Mutating a minibinder against TsaB

The starting design is an 87-residue minibinder against TsaB from Pseudomonadota, the dimerization subunit of the tRNA threonylcarbamoyltransferase complex. Every structure here, and every gain, loss or lack of change in binding, is computed rather than measured.

Target sequence: MLGFDTSGGWVAAAVVLDGRVRAQRQVAMPRGQGEALLPLLTEVLGDAGRDWADLTAIGVGTGPGNFTGIRISVATARGLALGLGIPAIGVDSFDAMALDGPMAPVVVPALRGQVWVRAPGMAPFLTDAPPTQAIGAGHIDPAHPLAVAIARIASVRRHRPQPRPAPTYLRDADAAPPSEAPPALLD

Starting binder: MKKIAIAGNRVLVLVLDADTGEILAAYVFEFDSEADAKEFVRKQEAAQAAGLDTSTSYPVPIKKAMEVNVDDDGPEDKVVDPEDALR

The predicted pose of the binder on its target:
Amino acid sequence: MLGFDTSGGWVAAAVVLDGRVRAQRQVAMPRGQGEALLPLLTEVLGDAGRDWADLTAIGVGTGPGNFTGIRISVATARGLALGLGIPAIGVDSFDAMALDGPMAPVVVPALRGQVWVRAPGMAPFLTDAPPTQAIGAGHIDPAHPLAVAIARIASVRRHRPQPRPAPTYLRDADAAPPSEAPPALLD
Amino acid sequence: MKKIAIAGNRVLVLVLDADTGEILAAYVFEFDSEADAKEFVRKQEAAQAAGLDTSTSYPVPIKKAMEVNVDDDGPEDKVVDPEDALR
């Protein structure tokens, strides 16, 4: 199973075979995830002694997280699935971070110093004030690297019908909107 | 900017915005053979490395082109004209 994610300031990839991590890499980068993703996947596959034709399914992170980054990962997974004739399986950041961990809220970074929080059995919410007994945000470490967790979860989910991977779009309808317009993007 | 992966006679092409890094489009091209797919990739990479416009097509026959839906939960990607995908 190849698992990957670009939902944050990184490109993360892993190959898990027979329950074992054969290769994995996470590269921190603030931008350029779209340019780096396919080369990184090729390298991680090569490190595992595999190539594209050896894949039988793909696991991909669906966020929440950086909007542009999530779209890069999802589009790549859908394209690889279509091109290789194999299923792609979406795994959200909450499920990936919670895998094999304690029963605790999961915290995923959002914009402007805010975070998404998902408590067990509850809907996610956006907050400025994250809980301190949570997985992520420098408190409890996830049990696995992100791409490893995605690959492990996808390895289980692939045995049942799965929807196409789609971005996890979360919007904070309860947050007070800023009164100021954001600056225009310039070249 | 285009990033490309080959699997047999099929090629995944990701089209990225050079300024923002956003994904603009994703395509899967199917060729009659693996050799044609490799020739397509070789020409595209050589053109990009030379700073040429990769929208200029050379005659490598594309059997089928599909545009990957990147934003929608829709069940299918759509068949497109290869010339539109190459620009």

The binder lays its strands across the target's helices. Binder Ala5, Ala7, Leu12 and Leu14 face a largely nonpolar surface that includes target Leu38, Trp52, Leu80 and Leu84, while binder Val28, Met66 and Val68 sit around target Gly79 and Leu82. Binder loops reach target Arg71 and Arg78, and binder Asp77 pairs with target Arg164. All mutations are in the binder, and each step is compared with the baseline, the best design so far.

The first step is Met1→Asn, where the methionine begins the first strand and rests against target Glu35. Think of it as a neutral mutation for predicted binding. Asparagine hardly reaches that glutamate, which suggests the contact is dispensable. The baseline keeps methionine.

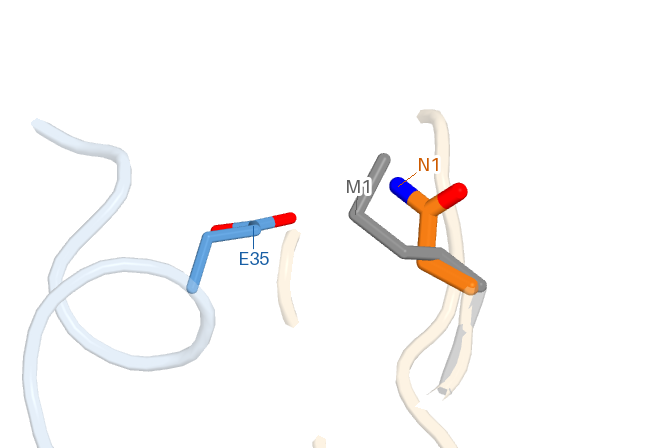
Met1→Asn beside target Glu35, with the old side chain gray, the new one orange and the target blue. These views use one predicted model apiece and draw its polar contacts as dashes; a bond that most other predictions lack is treated as absent in the text.

Next come Ile23→Lys, Val28→Glu and Glu76→Trp together. Ile23 lies against target Arg71, Ile72 and Ala75, its backbone hydrogen-bonded to the arginine. Val28 covers target Gly79, Leu82 and Gly83, and Glu76 grazes target Arg164. The change hurts predicted binding badly and is dropped. The binder can no longer be placed on the target reliably. Putting charges at two nonpolar contacts is a plausible cause, though no single mutation can be blamed.

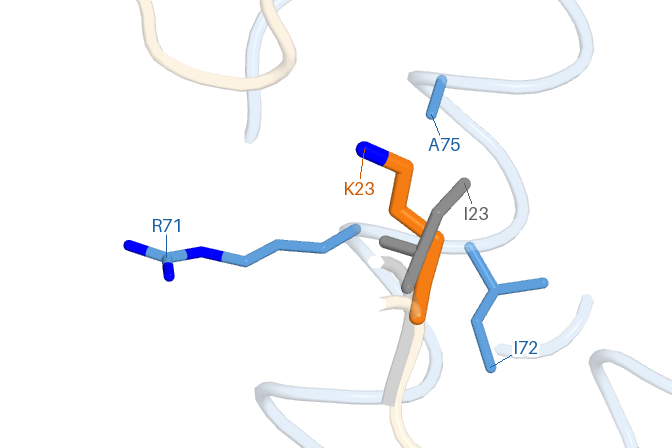
Ile23→Lys with target Arg71, Ile72 and Ala75.

Ala7→Leu changes a first-strand residue that touches target Leu84. Introduce it and what you get is a large improvement in predicted binding. Leucine keeps that contact and also reaches target Trp52, Leu80 and Gly83, while binder Lys3 picks up target Pro39. The larger side chain probably fills a hydrophobic space that alanine's methyl group leaves open. Leu7 joins the baseline.

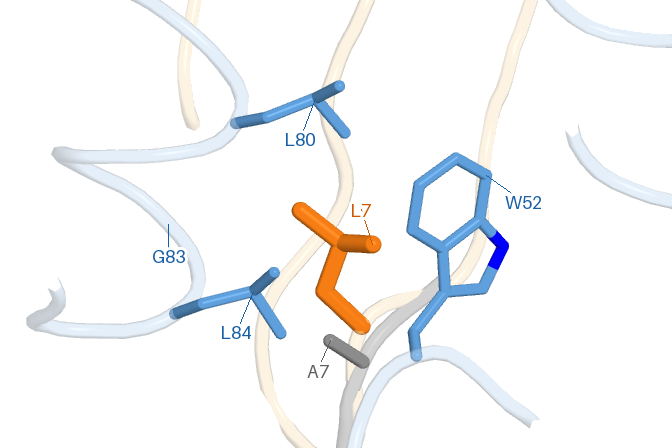
Ala7→Leu with target Trp52, Leu80, Gly83 and Leu84.

Quick pass on Thr20→Trp, at a loop residue that only brushes target Arg31: it seems binding-neutral in the model. Tryptophan is just as marginal against the arginine, so its ring apparently finds little to bury itself against. Threonine stays.

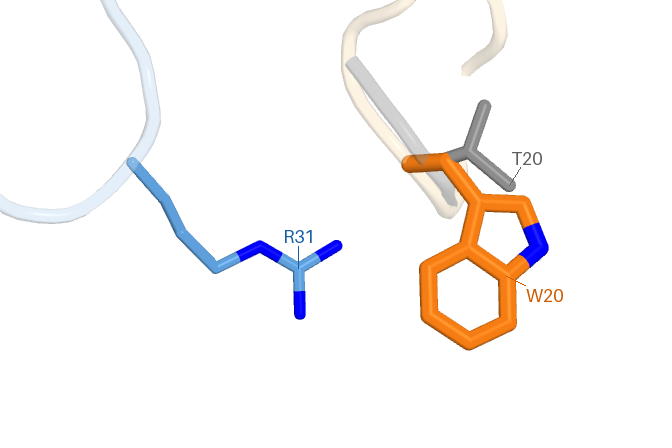
Thr20→Trp near target Arg31.

Asp77→Tyr alters the fifth strand, where the aspartate lies against target Leu82. Think of this mutation as an upgrade to predicted binding. Tyrosine meets the same leucine, and an aromatic ring likely suits that nonpolar neighbour better than a carboxylate does. The backbone of binder Asp73 gains a hydrogen bond to target Arg164, and binder Glu76 now touches target Leu82, although binder Arg10 loses a hydrogen bond to the backbone of target Gly83. The baseline now carries Leu7 and Tyr77.

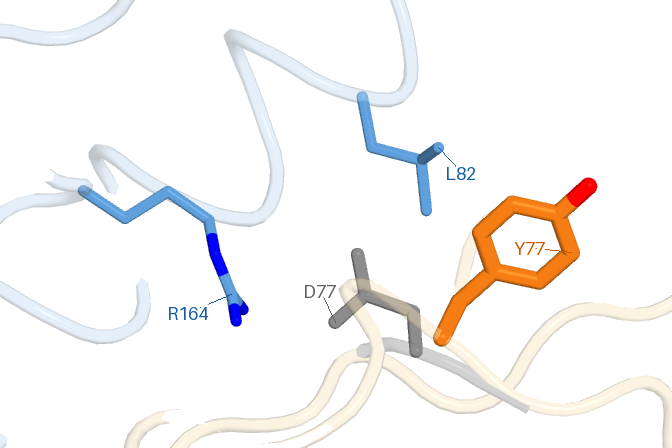
Asp77→Tyr with target Leu82 and Arg164.

Ile6→Val shortens a first-strand residue that scarcely meets target Trp52. The change is neutral for modelled binding and is not kept. Valine makes equally little contact, probably because strand side chains alternate faces and this one points away from the surface that binder Ala5 and Leu7 cover.

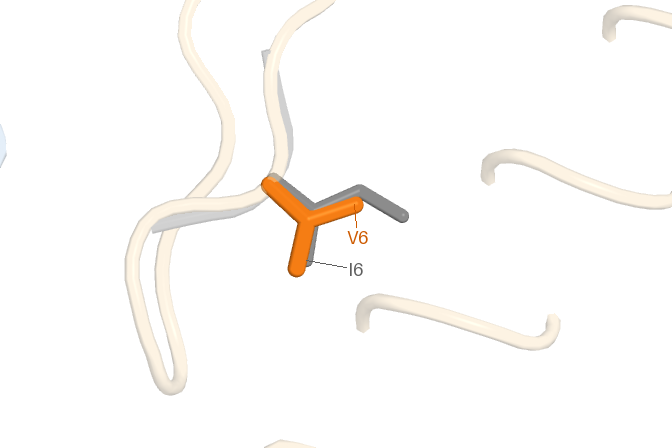
Ile6→Val, with no target residue close enough to draw.

Val70→Ile enlarges a loop residue resting on target Ala75. Introduce it and what you get is no real shift in predicted binding. Isoleucine sits on the same alanine, and its extra carbon finds no new partner. The baseline keeps valine.

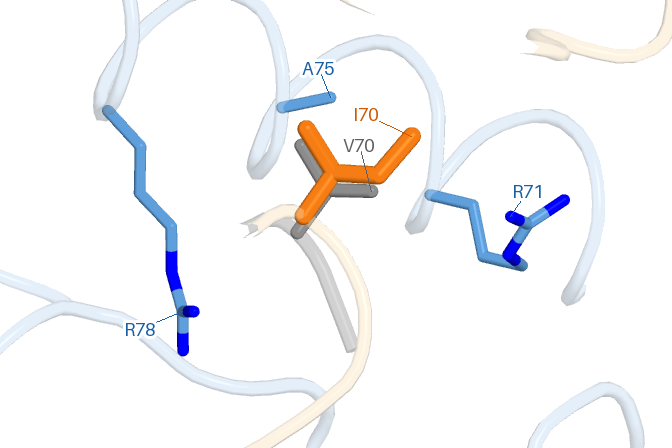
Val70→Ile with target Arg71, Ala75 and Arg78.

Arg10→His replaces a second-strand arginine that hydrogen-bonds to the backbone of target Leu82 and leans on target Gly83. On a quick pass, it seems neutral for computed binding. Histidine keeps the glycine contact without the hydrogen bond, suggesting that the bond adds little. Arginine stays.

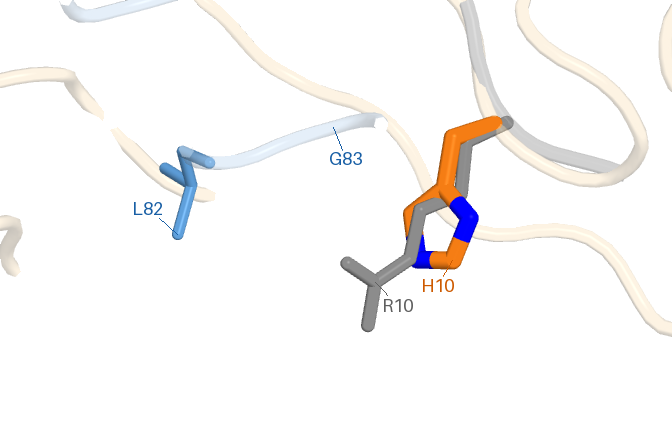
Arg10→His with target Leu82 and Gly83.

Met1→Ile returns to the methionine lying against target Glu35. Think of it as a downgrade to predicted binding. Isoleucine still touches the glutamate, while elsewhere binder Glu76 comes off target Leu82. Since asparagine is tolerated here on an earlier baseline, branching next to the backbone may be the trouble, but the contacts do not settle it. The mutation is dropped.

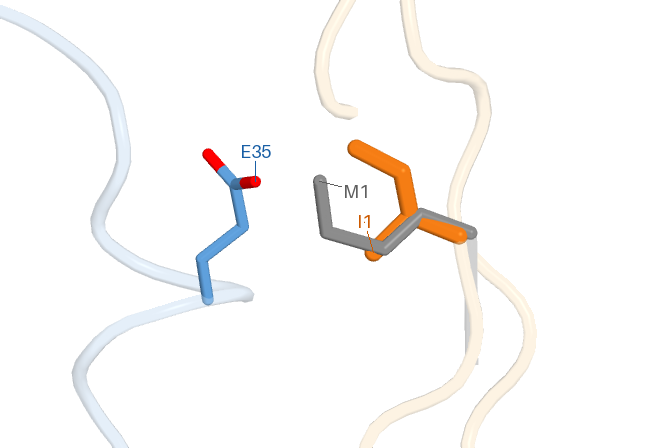
Met1→Ile beside target Glu35.

The next step combines Ile6→Tyr, Ile23→Arg and Val68→Ile. Ile6 grazes target Trp52, Ile23 holds target Arg71, Ile72 and Ala75, and Val68 lies on target Arg78 and Gly79. The combined change hurts predicted binding, so the baseline stands. Tyr6 remains peripheral and Ile68 adds target Leu82, but Arg23 makes no lasting contact. Binder Leu12 and Leu24 gain some packing, binder Lys3 and Leu14 lose some, and binder Asp72 loses its backbone bond to target Arg78. A positive charge beside target Arg71 is a likely liability, though its effect is not isolated.

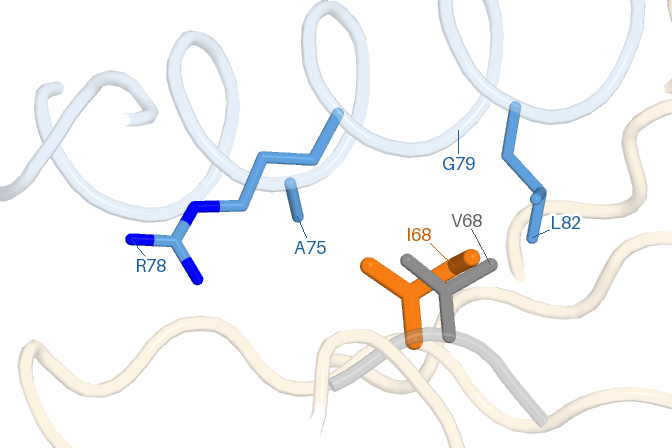
Val68→Ile with target Ala75, Arg78, Gly79 and Leu82.

Val70→Leu puts another aliphatic residue where valine meets target Ala75. Introduce it and predicted binding stays about where it is. Leucine keeps that contact, and its backbone bonds to target Arg78. Binder Asn69 and Asp71 gain backbone hydrogen bonds as binder Asp72 and Asp73 lose theirs, and the salt bridge from binder Asp71 to target Arg71 breaks. These exchanges may roughly cancel. Leucine is not kept.

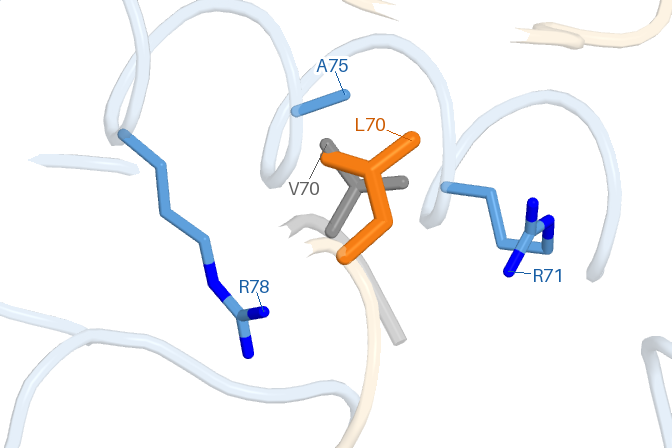
Val70→Leu with target Arg71, Ala75 and Arg78.

Lys3→Glu, Asn69→Asp and Val70→Ile arrive together. Lys3 touches target Glu35 and Pro39, the Asn69 backbone bonds to target Arg78, and Val70 sits on target Ala75. Quick pass on the trio: it seems binding-neutral in the model. Glu3 lets go of the proline. Binder Asp69 and Asp72 form salt bridges to target Arg164, and the latter also to target Arg78. Ile70 gains a backbone bond to target Arg71, while binder Ile23, Asp72 and Asp73 lose their backbone bonds. The new charge pairs may only offset the losses, and the baseline is unchanged.

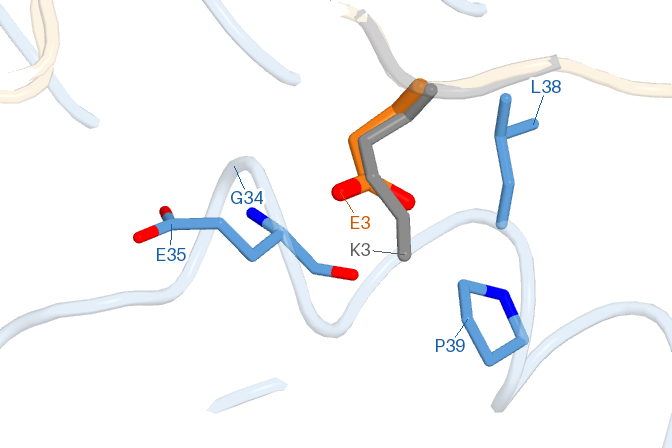
Lys3→Glu with target Gly34, Glu35, Leu38 and Pro39.

Val70→Phe swaps the valine on target Ala75 for an aromatic residue. Think of it as neutral for predicted binding. Phenylalanine still meets the alanine, and its backbone bonds to target Arg78. Among other exchanges, binder Asp72 reaches target Tyr169, binder Val68 leaves target Gly79, and binder Asp71 loses its salt bridge. The loop appears to accommodate the bulk without profiting from it, and valine stays.

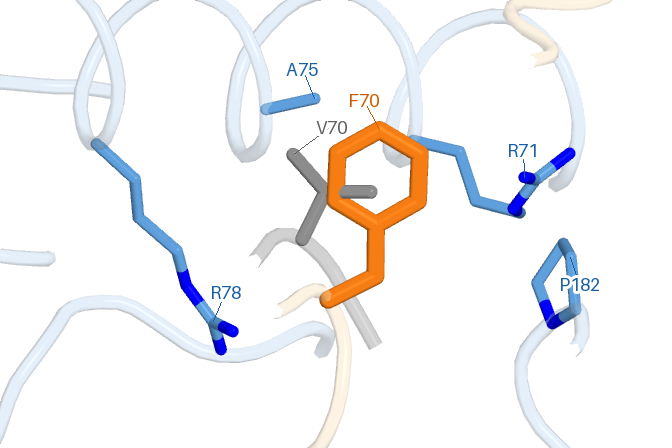
Val70→Phe with target Arg71, Ala75, Arg78 and Pro182.

Arg10→Val, Leu16→Met and Ala26→Gly change the second and third strands. Arg10 engages target Leu82 and Gly83, Leu16 covers target Gly34 and Glu35, and Ala26 skims target Ala75. The change hurts modelled binding and is dropped. Val10 and Met16 each keep only their glycine contact, and Gly26 has no stable partner. Despite new hydrogen bonds elsewhere, binder Glu22 leaves target Thr68, and binder Ile23 loses its hold on target Arg71. Glycine may loosen the strand and the loop before it, but the three effects cannot be separated.

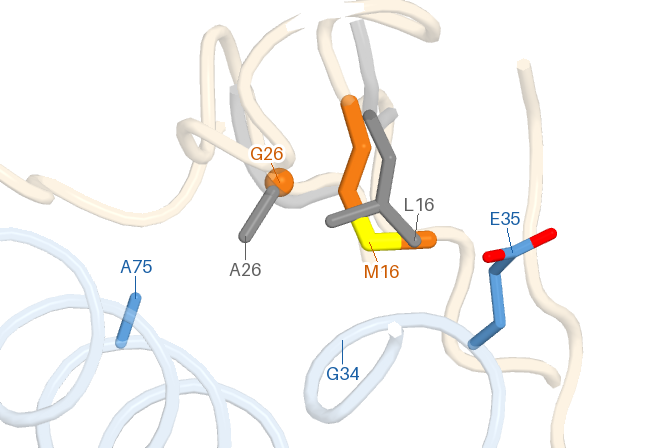
Leu16→Met and Ala26→Gly with target Gly34, Glu35 and Ala75.

Val70→Glu places a charge where valine touches target Ala75. Introduce it and what you get is no appreciable shift in computed binding. Glutamate gives up the alanine, forms a salt bridge with target Arg71 and bonds through its backbone to target Arg78. As the loop's contacts rearrange, binder Asp71 loses its own bridge to target Arg71, so one acid seems to stand in for another. The baseline holds.

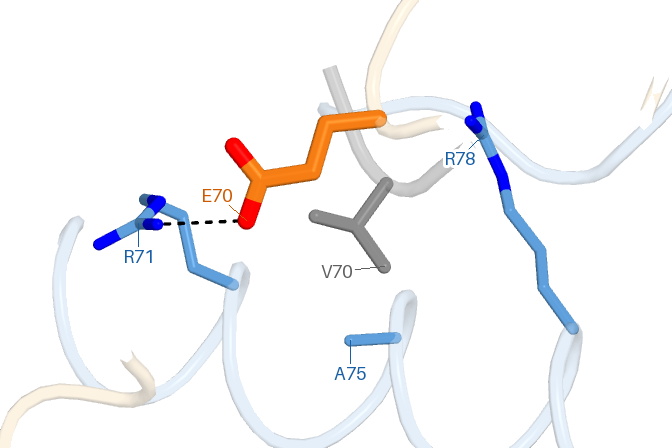
Val70→Glu with target Arg71, Ala75 and Arg78.

Glu22→Asp, Val70→Ile and Glu76→Asp are all loop mutations. Glu22 touches target Thr68, Val70 target Ala75, and Glu76 target Leu82 and Arg164. On a quick pass, the set seems neutral for predicted binding. Asp22 adds a salt bridge to target Arg71, Ile70 stays on the alanine, and Asp76 trades its packing for a bridge to target Arg164. Binder Asp71 loses its bridge, and nearby backbone bonds reshuffle. Water competes for exposed charges, which may explain why the new pairs bring so little. None is carried forward.

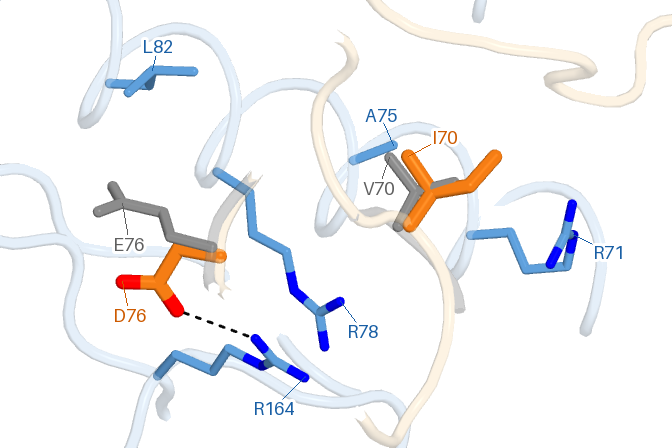
Val70→Ile and Glu76→Asp with target Arg71, Ala75, Arg78, Leu82 and Arg164.

Ile4→Tyr, Pro59→Gly and Val70→Ile make up the next step. Ile4, on the first strand, only brushes target Leu38; Pro59 sits in a loop with no regular target partner; and Val70 rests on target Ala75. Think of the set as an upgrade to predicted binding. Each new residue meets the target much as the old one does, and binder Glu76 slips off target Leu82, so the contacts do not explain the gain. Val70→Ile is neutral alone, which points to the other two mutations or to the combination, perhaps acting through the binder's own fold. All three enter the baseline.

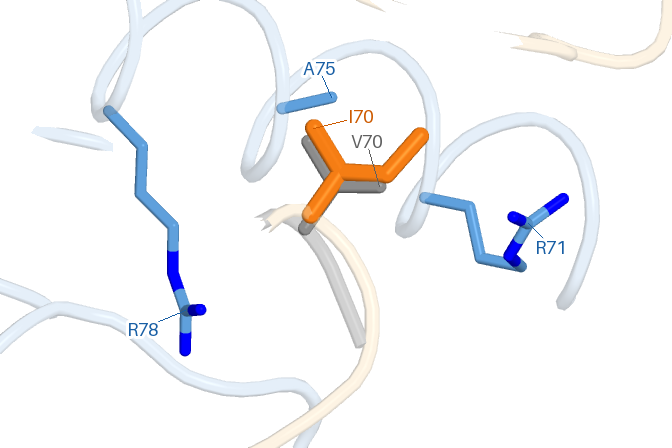
Val70→Ile with target Arg71, Ala75 and Arg78.

That baseline is the best design overall, carrying Ile4→Tyr, Ala7→Leu, Pro59→Gly, Val70→Ile and Asp77→Tyr. It is predicted to bind far better than the start, and its interface is modelled with confidence.

Final binder: MKKYAILGNRVLVLVLDADTGEILAAYVFEFDSEADAKEFVRKQEAAQAAGLDTSTSYGVPIKKAMEVNIDDDGPEYKVVDPEDALR

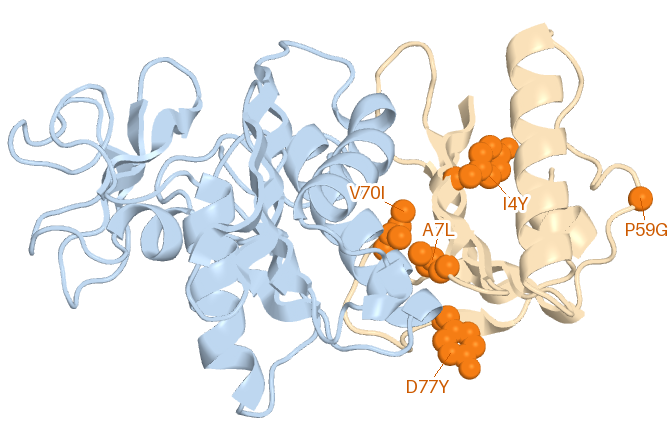
The whole final complex, with the target pale blue, the binder pale orange and side chains that differ from the start as orange spheres.

The predictions favor a binder whose strands cover the nonpolar faces of the target's helices. The clearest preference is for leucine over alanine at binder position 7, against target Trp52, Leu80, Gly83 and Leu84, followed by tyrosine over aspartate at position 77, against target Leu82. Binder Ala5, Leu12, Leu14, Leu16, Val28, Met66 and Val68 complete the hydrophobic face, and binder Ile23 holds a loop against target Arg71, Ile72 and Ala75, though none of these is varied alone. Binder Tyr4, Gly59 and Ile70 are favored as a group.

Around target Arg71, Arg78 and Arg164, the models accept several arrangements of acidic side chains and backbone hydrogen bonds, and variants with extra salt bridges fare about the same. Binder position 70 tolerates aliphatic, aromatic and acidic residues, and extra bulk at the peripheral position 20 brings no predicted gain. The predictions argue against isoleucine at binder position 1, against combinations that put charges at positions 23 or 28, and against the joint change to Val10, Met16 and Gly26.